Designing a minibinder against acylphosphatase

The target is acylphosphatase from Rhodospirillales.

Target sequence: MKATHLIITGRVQGVGFRDWLAGEAHRLGLAGWVRNIGHDQVEALIAGETSAVEECLRTCRRGPPLASVKSITDANAQPPAEAGFHKLASRPHA

Starting binder: DDDDELLAAAAERRAMYRKGLRVLLRLIRRLERNGGSGREVRKLRAYYRAVLRSYEEDEAEEEEQQ

In silico complex, binder last:
Amino acid sequence: MKATHLIITGRVQGVGFRDWLAGEAHRLGLAGWVRNIGHDQVEALIAGETSAVEECLRTCRRGPPLASVKSITDANAQPPAEAGFHKLASRPHA
Amino acid sequence: DDDDELLAAAAERRAMYRKGLRVLLRLIRRLERNGGSGREVRKLRAYYRAVLRSYEEDEAEEEEQQ
Repeated sequence: MKATHLIITGRVQGVGFRDWLAGEAHRLGLAGWVRNIGHDQVEALIAGETSAVEECLRTCRRGPPLASVKSITDANAQPPAEAGFHKLASRPHA
Repeated sequence: DDDDELLAAAAERRAMYRKGLRVLLRLIRRLERNGGSGREVRKLRAYYRAVLRSYEEDEAEEEEQQ
């Protein structure tokens, strides 16, 4: 069991990243959430079996075809409060 | 302020969606003409639909907030 918080930076908005990641999470049996931050970041929490979390992280480094992932900051996190994988509202940079 | 940043980000996203959808359609058509595998075409079409859903959702959110 592992939960990982991700900040994905690059050309990652306007490319269907959130819906693409939700599909990957569903296929891998992961819970969590995803949202846009500002104009150039996607924030996510992915939680589940350690191997599935690690595969999802590898997949995120590649991204969907139109994305250009510049960097990912990942850190251990608390599991999500809710089951399932959800898209959350966009938020501005802090 | 926060609303201004979100509006600017939304405008950038809309331009990206439109360009991306055109690029994806060209790729799908090229793959189909060149005898690409059915699996590759299905994956690319599924991604096209994901981009389209995201675009439509952003349009709906923006209208609702106005």

Every structure and binding effect described here is a computational prediction, not a measurement.

1. What happens with Y17W and L24F, which enlarge the binder residues resting on target G14 and L66? Binding is predicted to weaken sharply, and the starting design stays. No reliable complex emerges. The larger rings may not fit against these loops, though either replacement could be responsible.

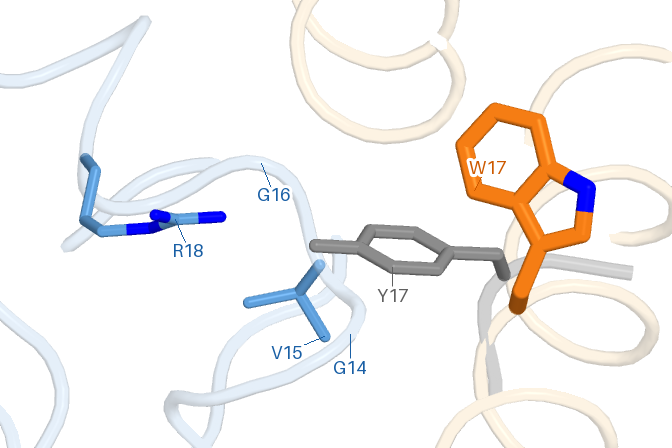
Y17W overlaid on the earlier pose near target G14 and R18, with the old side chain gray, the new one orange and target residues blue. Throughout, dashed lines are the polar contacts of just the one model drawn; the text follows the consensus of the predictions, so the two can differ.

2. Binder A9 touches target H39, binder R13 meets target Q13 and G14, and binder L24 rests on target L66. How do A9T, R13Q and L24M fare? They are predicted to weaken binding greatly and are dropped. The binder's placement becomes uncertain, so losing the arginine's reach is only one possible cause.

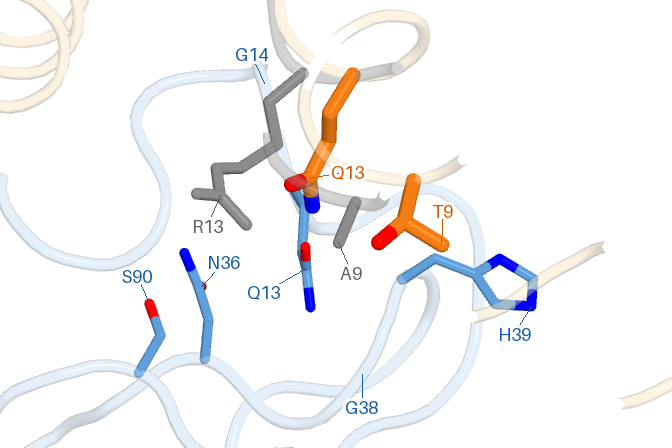
R13Q and A9T overlaid on the earlier pose near target Q13, G14 and H39.

3. What about A9H, beside target H39, with S54D, which replaces a serine hydrogen-bonded to target D19? This step is predicted to strengthen binding greatly, and both replacements are kept. Binder H9 still touches H39. Binder D54 hydrogen-bonds to the backbone of target R18 and D19 and forms salt bridges with target R18 and K87. A carboxylate suits the exposed backbone NH groups at the start of a helix, which, with the salt bridges, probably outweighs repulsion from D19. Neither replacement is tested alone, however.

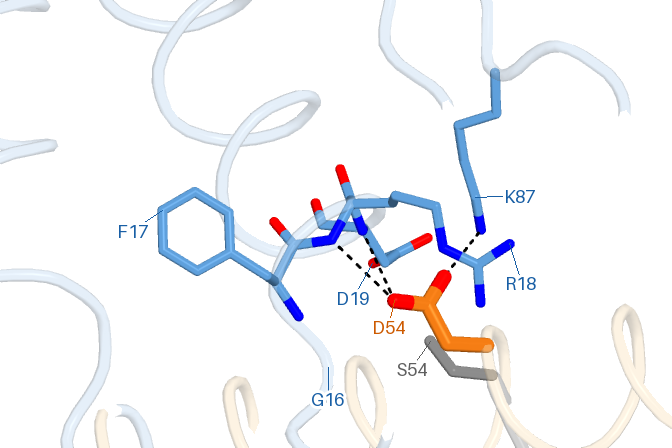
S54D beside target G16, F17, R18, D19 and K87.

4. Binder L6, E12 and Q65 now have no consistent target contacts, so do L6E, E12R and Q65R matter? Together they are predicted to strengthen binding, and all three join the best design so far. Binder E6 hydrogen-bonds to target H39, R65 grazes target S90, and R12 stays unengaged. Binder H9 also gains a hydrogen bond to target Q13, and binder A50 meets target W20. A polar partner for H39 plausibly helps, but the credit belongs to the set.

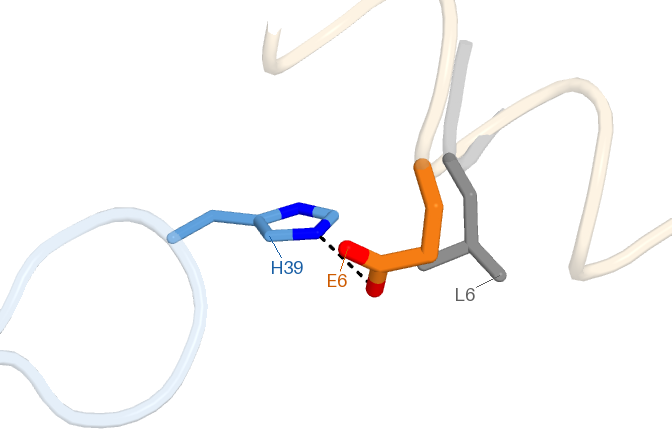
L6E beside target H39.

5. Binder G20 only brushes target L66, and binder V23 has no lasting contact. What do G20N and V23I do? The pair is predicted to weaken binding and is set aside. N20 hydrogen-bonds to the backbone of target G14 and leans on L66, but binder R13 loses its packing against target Q13 and G14, as does binder Y47 against target W20. The added side chain may unsettle its neighbors.

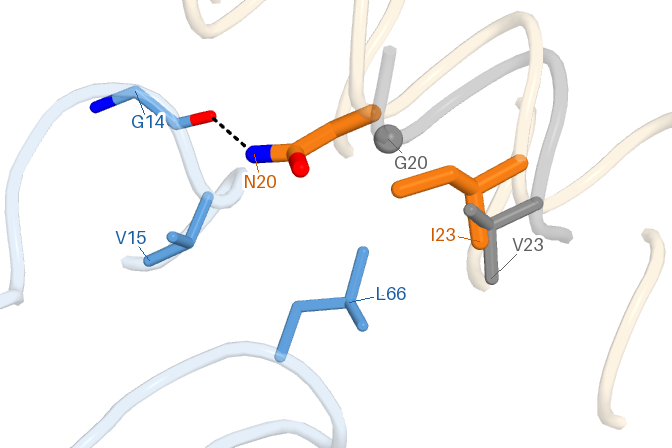
G20N and V23I near target G14, V15 and L66.

6. Binder Y47 nestles among target V15, W20, P64, P65 and L66, hydrogen-bonding to the V15 and L66 backbone, while binder A50 touches target D19 and W20. What follows from Y47D and A50V? Predicted binding is far weaker, and neither is kept. V50 adds contact with target G16, but D47 retains only P65. Aspartate is probably too short and too charged for this largely nonpolar patch.

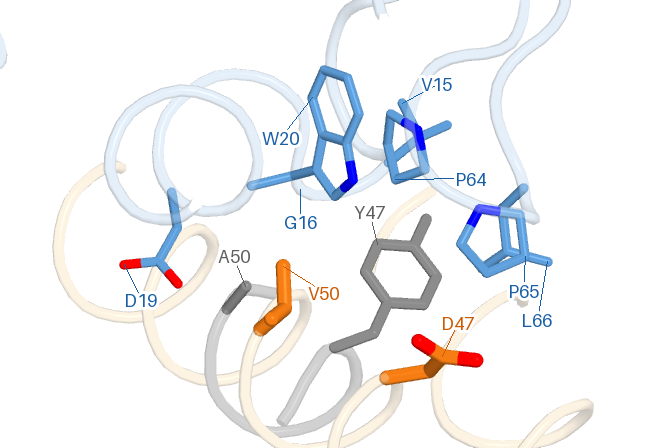
Y47D and A50V near target V15, D19, W20, P65 and L66.

7. What if Y47W puts a larger ring in that patch, while D58E lengthens the acid paired with target R18? This step is predicted to weaken binding severely and is discarded. There is no trustworthy pose to inspect, but tryptophan lacks tyrosine's hydroxyl and may be unable to reproduce its backbone hydrogen bonds.

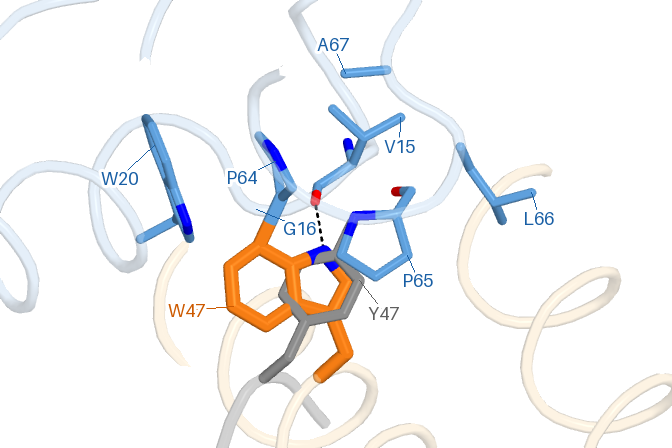
Y47W among target V15, W20, P64, P65 and L66.

8. How does A50I, facing target D19 and W20, work alongside L25K and R29E, at positions without regular target contact? The combination is predicted to weaken binding, so the step 4 design stands. I50 also reaches target G16, and some contacts appear elsewhere, but binder E6 and H9 lose their hydrogen bonds to target H39 and Q13. Extra bulk at position 50 may shift the binder.

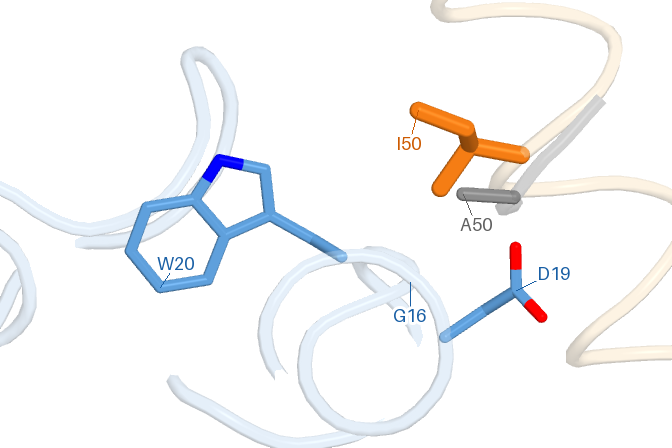
A50I beside target G16, D19 and W20.

9. Neither V23 nor E63 of the binder holds a contact with the target, so what comes of V23I and E63A? Predicted binding is essentially unchanged, and the pair is not adopted. I23 just skims target L66, while A63 finds no partner. This points to G20N as the likelier cause of the loss in step 5.

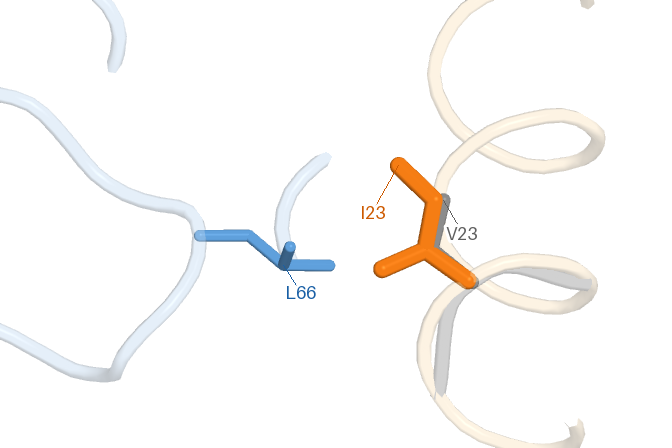
V23I near target L66.

10. Binder E57 and D58 form salt bridges with target K87 and R18, and binder A50 lies against target D19 and W20. What is the effect of A50N, E57Y and D58W? They are predicted to weaken binding markedly and are rejected. The model settles on no clear arrangement. Trading two acids for bulky aromatics probably spoils the charge match, and N50 may contribute.

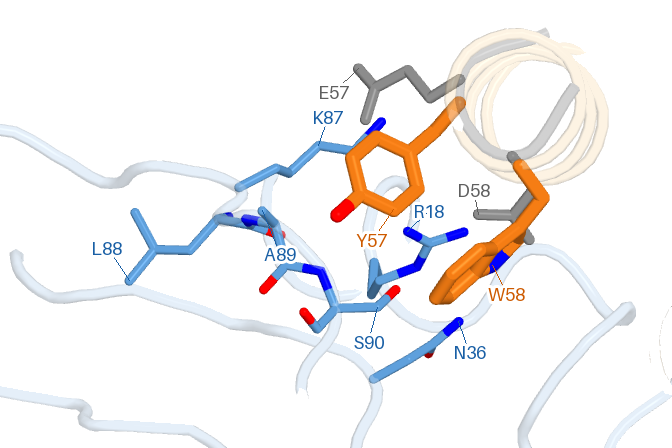
D58W and E57Y overlaid on the earlier pose near target R18 and K87.

11. Binder H9 contacts target Q13 and H39, binder Y17 touches target G14 and hydrogen-bonds to target R18, and binder A50 faces target D19 and W20. Where do H9A, Y17F and A50I lead? To much weaker predicted binding, so none is retained. A9 and F17 keep their packing but lose their hydrogen bonds, and I50 trades W20 for target G16. Missing polar groups and added bulk could both matter.

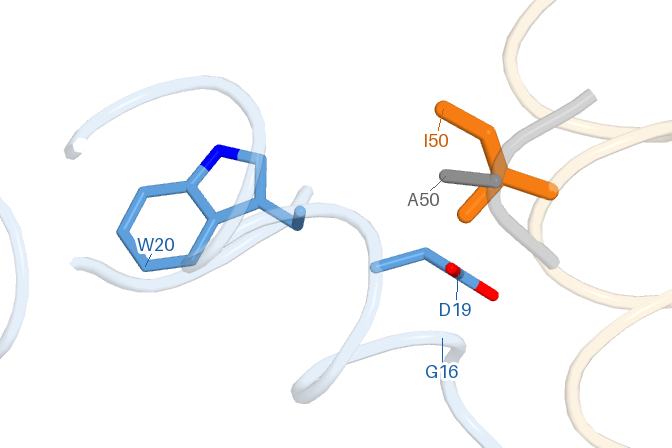
A50I near target G16, D19 and W20.

12. How does G20N, at the glycine brushing target L66, behave with R45K, which alters a residue outside the interface? This pair is predicted to weaken binding and is left behind. As in step 5, N20 bonds to the backbone of target G14 while binder R13 loses its packing. The repeat with a different companion suggests that asparagine here costs more than its hydrogen bond returns.

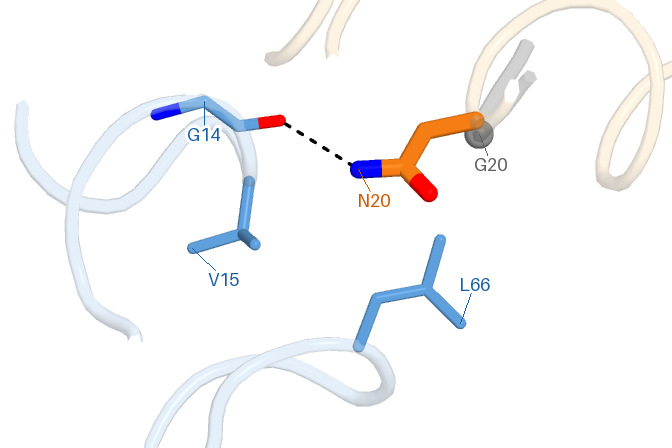
G20N beside target G14, V15 and L66.

13. Binder L24 touches target L66, binder D54 grips the target backbone from F17 to D19, and both D54 and E57 pair with target K87. What do L24F, D54A and E57R bring? A steep drop in predicted binding leaves the best design so far in place. No dependable structure results, but alanine cannot make aspartate's side-chain bonds, and arginine may repel K87.

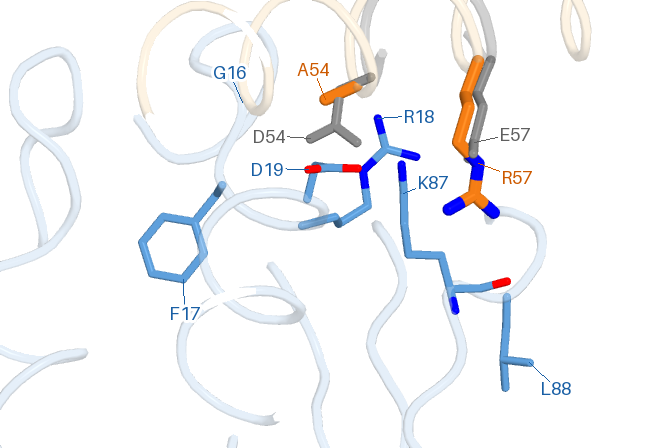
D54A and E57R overlaid on the earlier pose near target R18, D19 and K87.

14. What about E57S, at the glutamate paired with target K87, together with L44V, at a position lacking stable target contact? The step is predicted to weaken binding and is not carried forward. S57 hydrogen-bonds to K87, but the salt bridge is gone, as are the hydrogen bonds from binder R13 and Y17 to target Q13 and R18. A neutral partner may suit the lysine less well, though V44 could act indirectly.

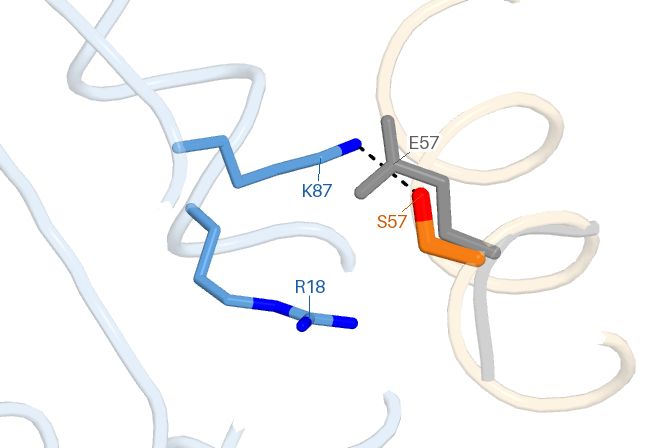
E57S near target R18 and K87.

15. Binder R13 engages target Q13 and G14, and binder Y47 occupies the patch around target V15 and L66. What happens when R13Q and Y47W are combined? Binding is predicted to weaken drastically, and both are dropped. No credible pose is available to explain why. Each replacement has appeared in an earlier large loss, but never alone.

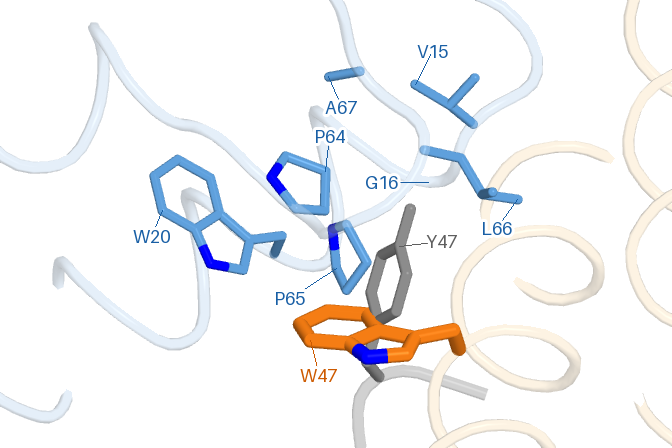
Y47W near target V15, W20, P65 and L66.

16. How do R13I, G20L and D54R fare, replacing the binder residues next to target Q13, L66 and R18, respectively? They are predicted to weaken binding greatly and are not kept. The complex cannot be modelled with confidence. Arginine at position 54 would bring positive charge toward target R18, K87 and the backbone NH groups, a likely mismatch, though the other replacements may also hurt.

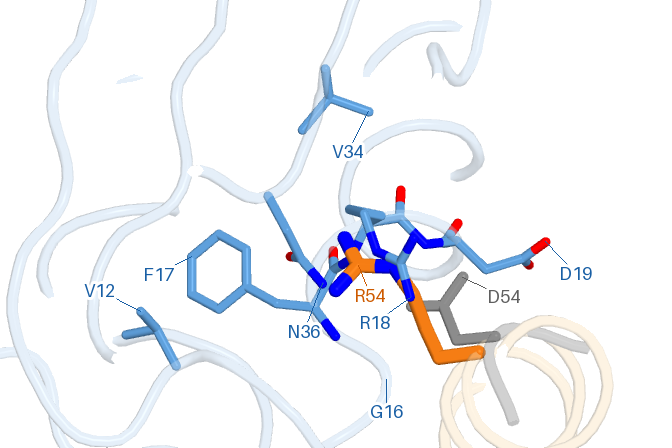
D54R overlaid on the earlier pose near target G16, F17, R18 and D19.

The best design overall comes from step 4. It carries L6E, A9H, E12R, S54D and Q65R, and is predicted to bind far more strongly than the starting design.

Final binder: DDDDEELAHAARRRAMYRKGLRVLLRLIRRLERNGGSGREVRKLRAYYRAVLRDYEEDEAEEEERQ

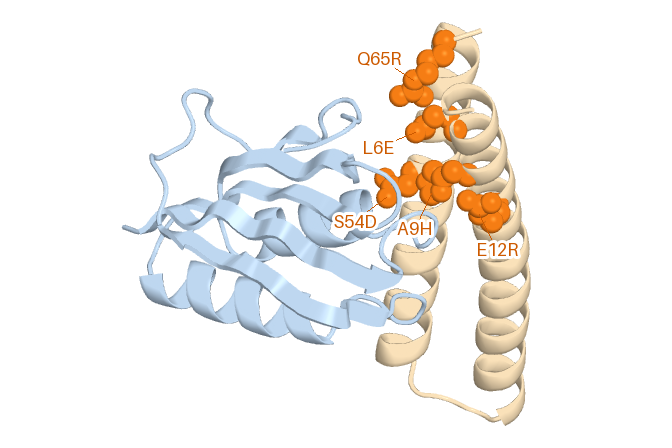
The whole final complex, with the target pale blue, the binder pale orange and the side chains that differ from the start as orange spheres.

On the binder's second helix, the predictions favor acids facing target R18 and K87: D54, which also bonds to the backbone at the start of a target helix, supported by E57 and D58. They favor tyrosine at 47 for its packing and backbone hydrogen bonds, and a small alanine at 50. Binder V51, R53 and E61 complete this face by meeting target G16, D19 and S90.

On the first helix, the favored design has hydrogen-bonding side chains at E6, H9, R13 and Y17, which engage target H39, Q13 and R18, while binder M16 and L24 rest on target R11 and L66. The predictions argue against enlarging binder G20, L24 or A50, replacing R13, Y17 or Y47, and removing or reversing the second helix's interface acids. Because every step combines replacements, these preferences are inferred from recurring patterns.